Mutations in a nanobody modelled against an ArsR-family regulator

An asparagine on one helix of the target stood out in the starting model, ringed by hydrogen bonds from the backbone of the nanobody's CDR3 loop. The target was a helix-turn-helix transcriptional regulator of the ArsR family, from Geobacteraceae. Every structure and outcome described here was predicted by computation, and none was measured.

Target sequence: MEKIAVVFQSLDDVTRLRILALLLKESELCVCDLVAVLQLPQSTVSRHLSLLKNSGWLTDRRHGLWIYYSINRSLAPVQQFLVPVLVNFVSSSQTAKDDLDRLENLSRGNCCA

Starting nanobody (VHH): QVQLVESGGGLVQAGGSLRLSCAASGNISSIAWMGWYRQTPGSQRELVATILRLYGDFAGNTNYVDSVKGRFTISGDNAKNTVYLQMSSLKPEDTAVYYCNLLQPSPSGLFLYFYWGQGTQVTVSS

Predicted starting complex, target first:
Amino acid sequence: MEKIAVVFQSLDDVTRLRILALLLKESELCVCDLVAVLQLPQSTVSRHLSLLKNSGWLTDRRHGLWIYYSINRSLAPVQQFLVPVLVNFVSSSQTAKDDLDRLENLSRGNCCA
Amino acid sequence: QVQLVESGGGLVQAGGSLRLSCAASGNISSIAWMGWYRQTPGSQRELVATILRLYGDFAGNTNYVDSVKGRFTISGDNAKNTVYLQMSSLKPEDTAVYYCNLLQPSPSGLFLYFYWGQGTQVTVSS
Repeated sequence: MEKIAVVFQSLDDVTRLRILALLLKESELCVCDLVAVLQLPQSTVSRHLSLLKNSGWLTDRRHGLWIYYSINRSLAPVQQFLVPVLVNFVSSSQTAKDDLDRLENLSRGNCCA
Repeated sequence: QVQLVESGGGLVQAGGSLRLSCAASGNISSIAWMGWYRQTPGSQRELVATILRLYGDFAGNTNYVDSVKGRFTISGDNAKNTVYLQMSSLKPEDTAVYYCNLLQPSPSGLFLYFYWGQGTQVTVSS
């Protein structure tokens, strides 16, 4: 029961839902791309990324000086079932569409490069 | 519209192996949750194994009911839009109709779509 509560608590924040929508569309993103797209302070974005990692949604990897985040390939069963739900209701929202548009335009001037 | 077609069922001796296939056709999302269920007469359908499709790929994110762990393996072939259930060390208790299912988001974002196949019989004799 407690692990399920942690999963749902991880989803009760607009910023964390925006991050998940981006990473359900793009398989991997670095922190500075997320900061630029979300238009939030880096400390805020980093805190939410840590929360999503600790709840089992995200994994990270280091490549050189950069940290990249991805959807965990070992999600808990409840999280696996929730992925289509998140895509259906969150990624289809106008907020998520606007975020994705910003990401697509930003990749031509990639700030993590 | 999505259609699911199961194949590979049949009669096998206890300890034997079978490979079930579930071919999906139609408008399949790059994000989908797919799985195998089984049912015996007079019982509810039991979840057997699941696999998550991310970014158009079947890679990782699998789950199994405890009674089949170590004996069954779920996998997918992205090019064929096909999910497999490799069953080994089969027991008479594994005898059931096996159904493939798919859950995916709708393009409109209003509804989740559920699809079921027709089922394939697996019979394990002692």

Residues were numbered sequentially along each chain, not by an antibody scheme. The asparagine was target Asn88, on a helix that also presented Gln80, Phe81, Val83, Pro84, Val85 and Val87. Beside this largely nonpolar surface lay a helix end and loop spanning Leu23 to Ser27, and another loop carrying Arg73. Each trial was made on the working design, meaning the best so far, and compared with it.

Trial 1. Binder Tyr55, in CDR2, was changed to Lys. The tyrosine had hydrogen-bonded to the backbone of target Leu23 and lain against Leu24, Lys25, Glu26, Ser27 and Arg73. With this mutation, binding was predicted to weaken sharply. No reliable pose emerged, and the mutation was dropped. A flexible, charged chain probably could not replace a ring that offered both a broad surface and a well-placed hydroxyl.

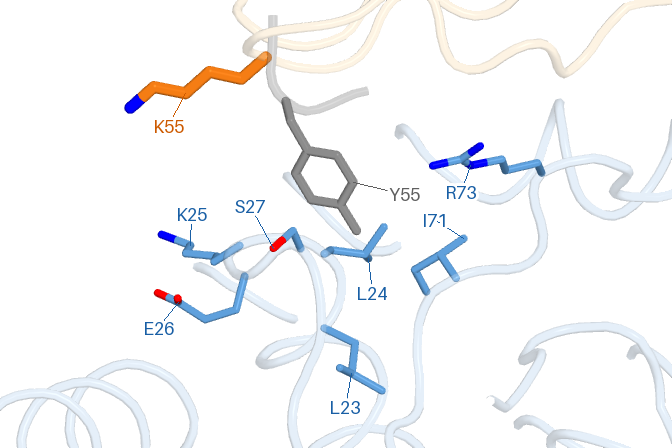
Tyr55 to Lys, with the old side chain gray, the new one orange, and target residues, including Leu23 to Ser27 and Arg73, blue. Each close-up shows one of several predicted models, with close polar atoms joined by dashes; only those that persist from model to model count as bonds in the text.

Trial 2. Ile31 to Val in CDR1 was paired with Ser106 to Lys in CDR3. The isoleucine had touched target Val83 and Val87, while the serine had hydrogen-bonded to Asn88 through backbone and side chain. The computed result suggested no real difference in affinity, and the working design stayed. Val31 reached only Val87, and Lys106 kept the backbone bond, so the lost contacts seemed to contribute little.

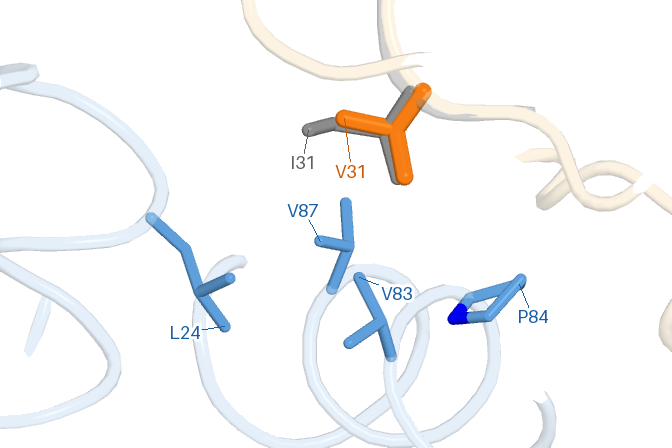
Ile31 to Val, beside target Leu24, Val83, Pro84 and Val87.

Trial 3. Phe111 to His and Leu112 to Asp were made together in CDR3. The phenylalanine's backbone had bonded to target Asn88, and the leucine had rested on Pro84, Val85 and Asn88. The model returned severely impaired binding. It could not place the binder with confidence, and neither mutation was kept. A carboxylate against nonpolar helix residues was a plausible cause, although the two changes were not separated.

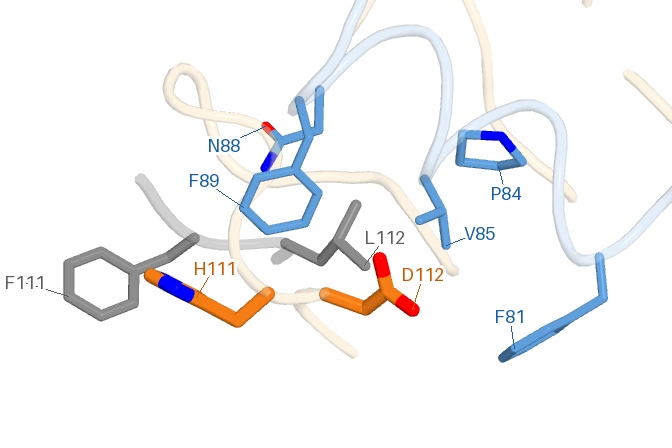
Leu112 to Asp and Phe111 to His, laid onto the earlier design's pose near target Pro84, Val85, Asn88 and Phe89.

Trial 4. Binder Leu103, a CDR3 residue in contact with target Phe81 and Pro84, was changed to Gln. Predicted affinity was badly compromised. The variant had no dependable pose and was set aside. The phenyl and proline rings probably offered a polar amide little in exchange for the water it would have to shed.

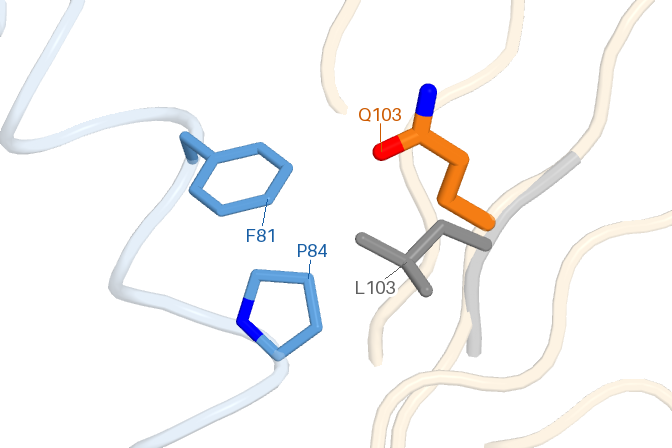
Leu103 to Gln, laid onto the earlier design's pose beside target Phe81 and Pro84.

Trial 5. Leu52 to His altered a CDR2 residue that had leaned on target Val83. With histidine in place, the nanobody was expected to bind far worse. Its position on the target was uncertain, and Leu52 was retained. A flat, polar imidazole may have been a poor match for a spot fitted by an aliphatic side chain.

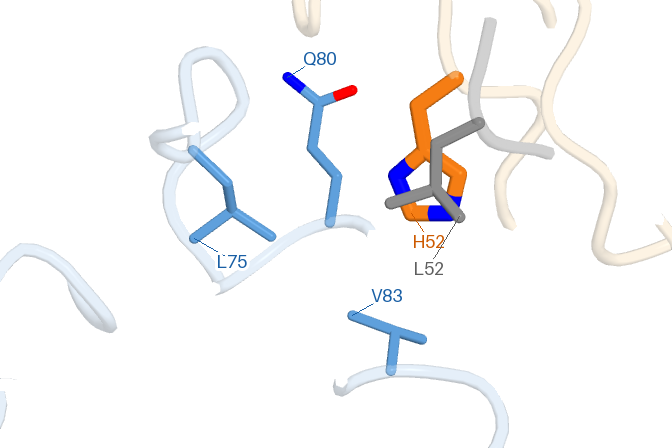
Leu52 to His, near target Leu75, Gln80 and Val83.

Trial 6. Leu103 to Tyr was combined with Pro105 to Ala in CDR3. The leucine had met target Phe81 and Pro84, and the proline Val87 and Asn88. The modelled consequence was much worse binding. No trustworthy pose remained, and the pair was discarded. The tyrosine may have fitted poorly, or losing the proline may have loosened the loop, but neither could be singled out.

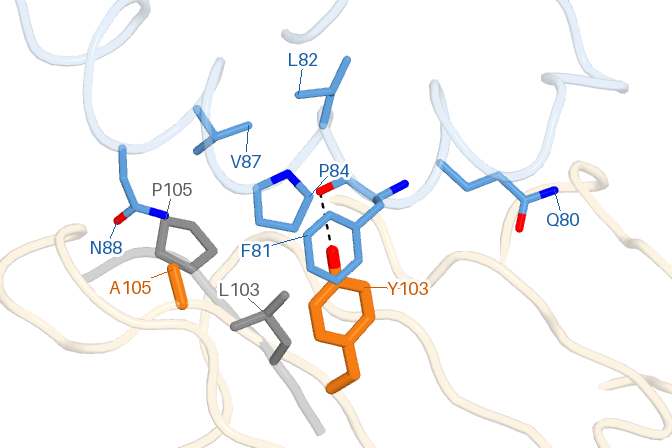
Leu103 to Tyr and Pro105 to Ala, with target residues including Phe81, Pro84, Val87 and Asn88.

Trial 7. Ile31 to Trp replaced the CDR1 side chain lying on target Val83 and Val87. Once it was applied, binding was predicted to strengthen, and the variant became the working design. The indole kept both valines, extended to Leu24 and Lys25, and hydrogen-bonded to the Leu24 backbone. It probably helped by bridging two parts of the site. Elsewhere, binder Leu52 and Asn63 gained contacts with target Gln80, while binder Asn61 lost some bonding to the Arg73 loop.

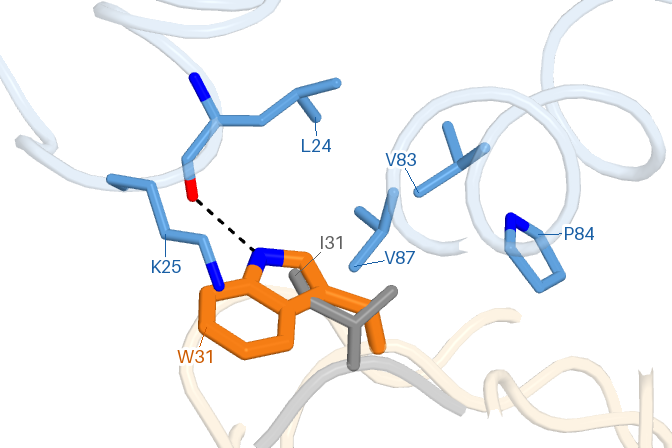
Ile31 to Trp, beside target Leu24, Lys25, Val83, Pro84 and Val87.

Trial 8. Binder Leu112, which now sat against target Val85, Asn88 and Phe89, was changed to Phe. The prediction read as a large loss in affinity. The model settled on no clear pose, and leucine stayed. Since both residues are hydrophobic, the likelier difficulty was accommodating a larger, rigid ring against the helix.

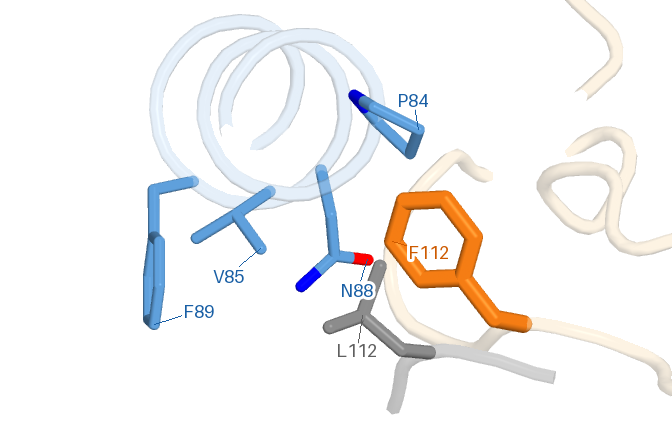
Leu112 to Phe, near target Pro84, Val85, Asn88 and Phe89.

Trial 9. Leu103 to Asp changed the CDR3 residue facing target Phe81 and Pro84. The model's output was greatly impaired binding. No convincing complex formed, and the mutation was rejected. As with glutamine, a polar group probably suited this patch poorly, and aspartate's charge would have made burial still more costly.

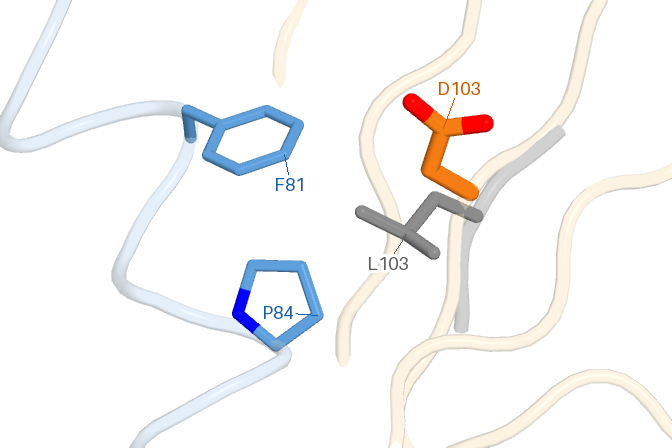
Leu103 to Asp, laid onto the earlier design's pose next to target Phe81 and Pro84.

Trial 10. Trp31 to Ile was made alongside Phe111 to Gly. The tryptophan had spanned target Leu24, Lys25, Val83 and Val87, whereas the phenylalanine had only grazed Asn88. Computed affinity was compromised, and the working design stood. Ile31 held only Val87, without the bond to Leu24, and Gly111 brushed Asn88 and Phe89. Undoing the gain of trial 7 could explain the result, though a more flexible CDR3 may have contributed.

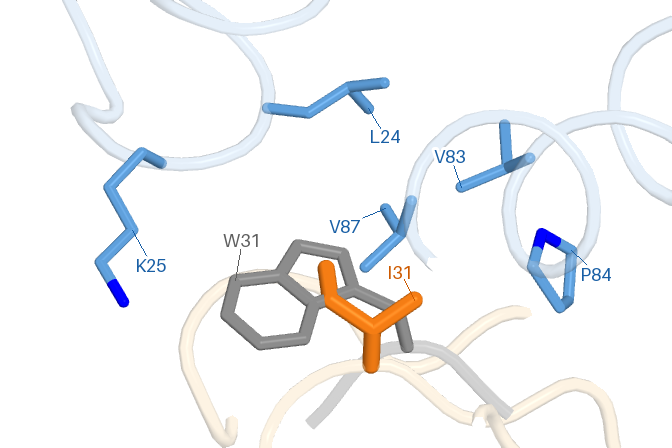
Trp31 to Ile, beside target Leu24, Lys25, Val83, Pro84 and Val87.

Trial 11. Binder Trp33, in CDR1, was changed to Leu. Its indole had covered target Gln80, Phe81 and Pro84. With leucine in place, the nanobody was expected to bind better, and the mutation was carried forward. Leu33 kept Gln80 and Phe81, while binder Thr50 gained a hydrogen bond to Gln80 and contact with Phe81. The smaller residue may have let this neighbour approach the helix, although binder Leu103 lost its own contact with Phe81.

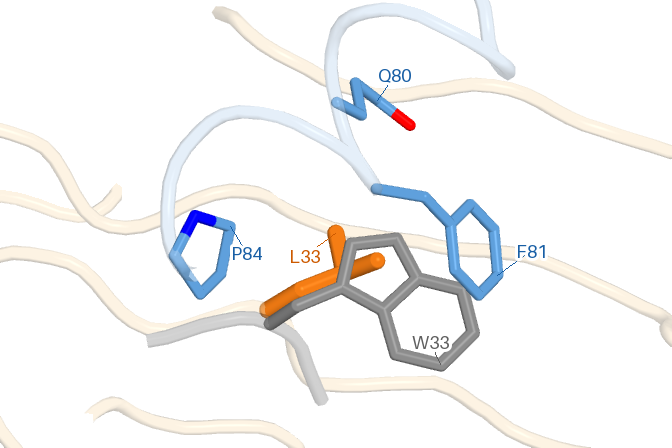
Trp33 to Leu, with target Gln80, Phe81 and Pro84.

Trial 12. Phe111 to Leu changed a CDR3 residue whose backbone was hydrogen-bonded to target Asn88. As for the consequence, predicted binding held about level, and the mutation was not adopted. Leu111 made the same bond. Because that contact ran through the main chain, the choice between these side chains probably mattered little.

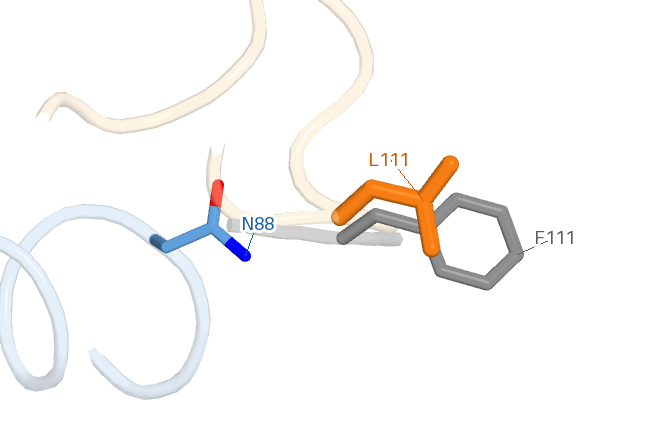
Phe111 to Leu, next to target Asn88.

Trial 13. Binder Leu112, then touching target Pro84, Val85, Asn88 and Phe89, was changed to Tyr. With this mutation, binding was predicted to weaken greatly, so leucine remained. The tyrosine kept those partners and even added hydrogen bonds to Asn88 and the Val85 backbone. However, binder Trp31, Thr50 and Pro105 lost contact with target Lys25, Phe81 and Val87, respectively. The bulky ring may have shifted the wider interface, which would also fit the result for phenylalanine.

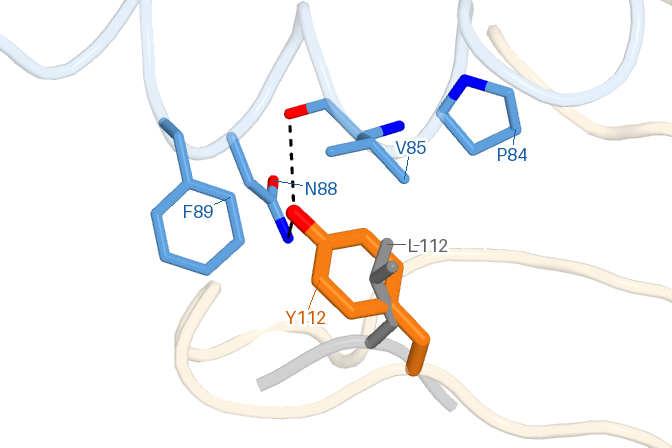
Leu112 to Tyr, beside target Pro84, Val85, Asn88 and Phe89.

Trial 14. Tyr55 to Arg replaced the CDR2 ring that had bonded to the target's Leu23 backbone and lain along Leu24, Glu26 and Ser27. The reading from the model was a loss in affinity, and tyrosine was kept. Arginine bonded to the backbones of Leu23 and Leu24 and touched Leu24 through Ser27. Its flat guanidinium may have imitated the ring better than lysine could, while still paying a price for charge and flexibility.

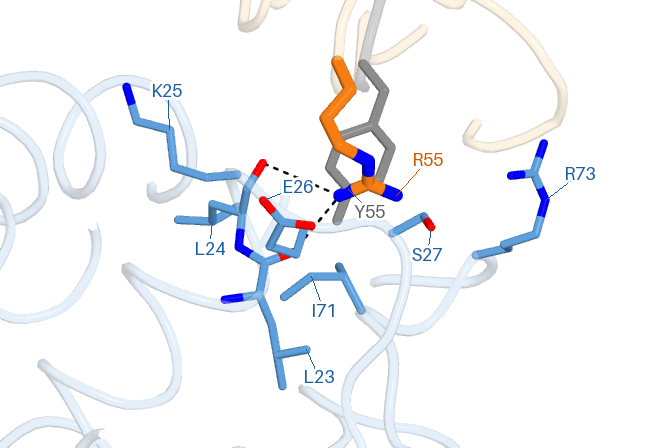
Tyr55 to Arg, near target Leu23 to Ser27, Ile71 and Arg73.

Trial 15. Leu112 to His altered the CDR3 contact with target Pro84, Val85, Asn88 and Phe89. Predicted affinity was essentially unaltered, and the working design was left as it was. His112 made no consistent target contact, and binder Ser106, Gly109 and Phe111 lost hydrogen bonds to Asn88. The contacts did not explain this tolerance, though a side chain lying clear of the helix might have avoided the crowding suspected for Phe and Tyr.

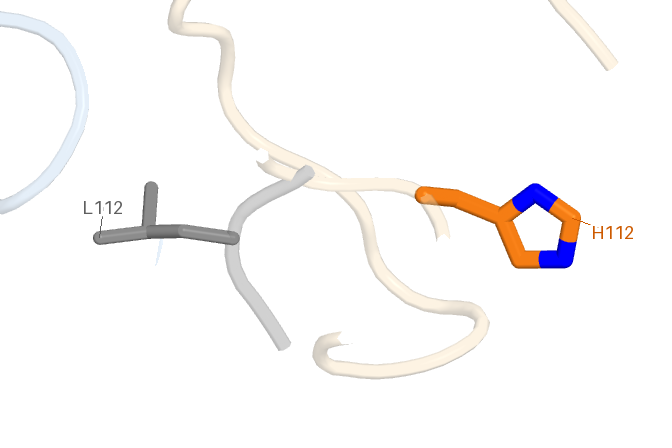
Leu112 to His, with the old binder laid onto the new pose and no target residue close enough to be drawn.

Trial 16. Binder Leu52, resting on target Gln80 and Val83, was changed to Ile. With this isomer in place, the nanobody was expected to bind far worse, and the mutation was dropped. Ile52 touched the same residues, so the contacts gave no explanation. Branching closer to the backbone may have disturbed a fit that depended on leucine's shape.

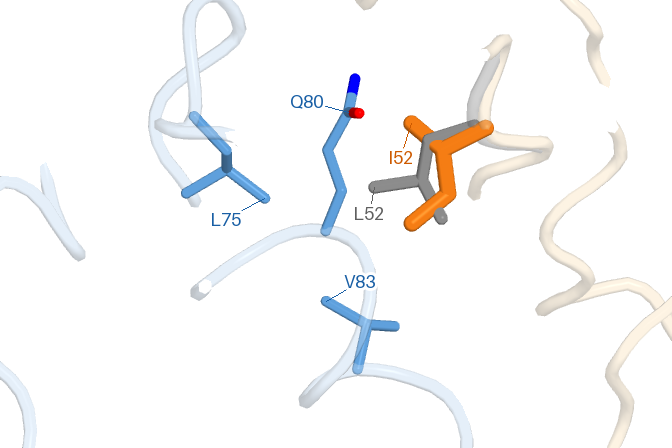
Leu52 to Ile, beside target Leu75, Gln80 and Val83.

Trial 17. Tyr55 to Asn exchanged the CDR2 residue that bonded to target Leu23 and contacted Leu24, Glu26 and Ser27. The computed consequence was that binding worsened greatly, and Tyr55 stayed. Asparagine merely skimmed Leu24 through Ser27 and made no bond to Leu23. It was probably too short to span the distance that tyrosine had covered.

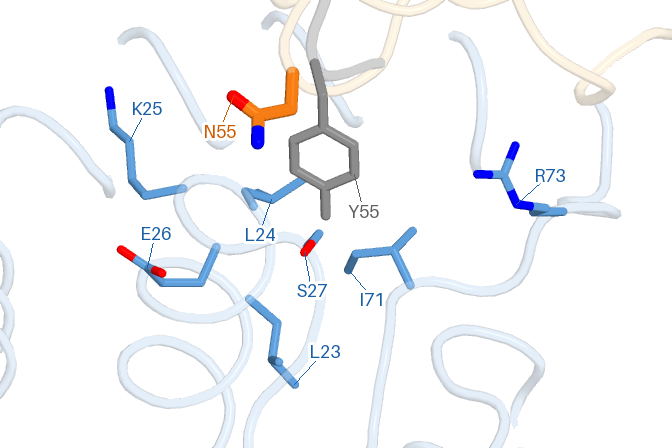
Tyr55 to Asn, with target Leu23 to Ser27, Ile71 and Arg73.

Trial 18. Ala59 to Asp in CDR2 was combined with Leu103 to Trp in CDR3. The alanine had scarcely reached target Arg73, and the leucine had touched Pro84. The model returned improved binding, and both mutations were kept. Asp59 formed a salt bridge with Arg73, while Trp103 lay on Phe81 and Pro84 and hydrogen-bonded to the Phe81 backbone. Binder Thr50 lost its contact with Phe81, and Ser106 its side-chain bond to Asn88. Charge pairing and broader packing were both plausible benefits, but neither mutation was tested alone.

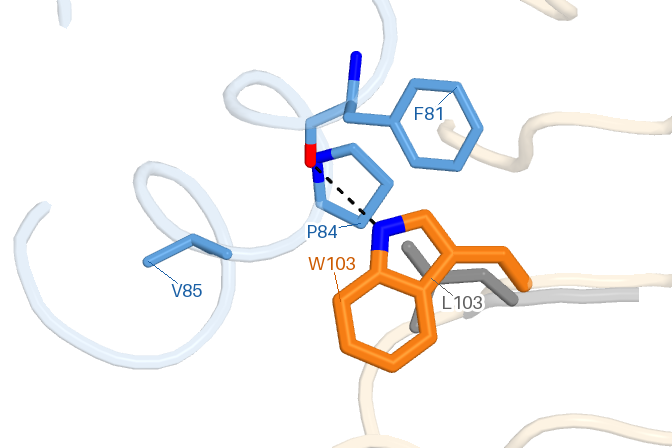
Leu103 to Trp, beside target Phe81, Pro84 and Val85.

The design from trial 18 was the best overall, carrying Ile31 to Trp, Trp33 to Leu, Ala59 to Asp and Leu103 to Trp. It was predicted to bind far better than the starting nanobody, and its interface was modelled with confidence.

Final sequence: QVQLVESGGGLVQAGGSLRLSCAASGNISSWALMGWYRQTPGSQRELVATILRLYGDFDGNTNYVDSVKGRFTISGDNAKNTVYLQMSSLKPEDTAVYYCNLWQPSPSGLFLYFYWGQGTQVTVSS

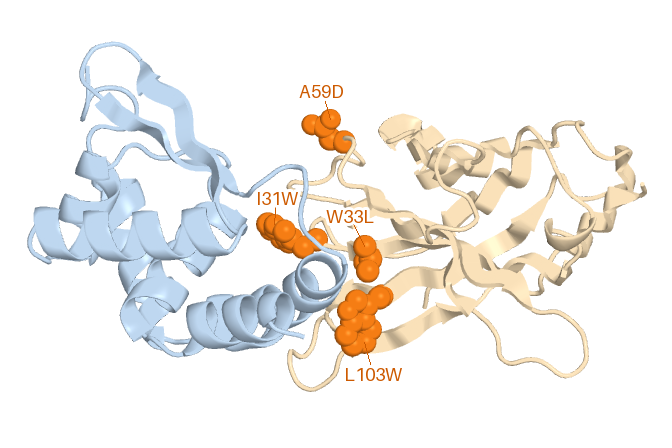
The whole final complex, with the target pale blue, the binder pale orange, and side chains that differ from the start as orange spheres.

Taken together, the predictions favored a binder that covered the target's Gln80 to Phe89 helix with well-fitted nonpolar side chains and hydrogen-bonded to exposed backbone nearby. Tryptophan at binder position 31 linked that helix to target Leu24, and tyrosine at 55 reached Leu23. Larger was not always preferred: leucine outdid tryptophan at 33, and no replacement tried improved on leucine at 52 or 112. Aspartate at 59, facing target Arg73, and tryptophan at 103, over Phe81 and Pro84, were favored as a pair. Binder Thr50, Asn61 and Asn63 supplied hydrogen bonds to target Gln80, though they were never varied. Positions 106 and 111, which met Asn88 mainly through backbone, tolerated some change.

The predictions argued against Gln or Asp at 103, Lys, Arg or Asn at 55, His or Ile at 52, and Phe or Tyr at 112. Extra hydrogen bonds did not rescue Arg55 or Tyr112, so the modelled site appeared to reward them only when the side chain also suited its surroundings.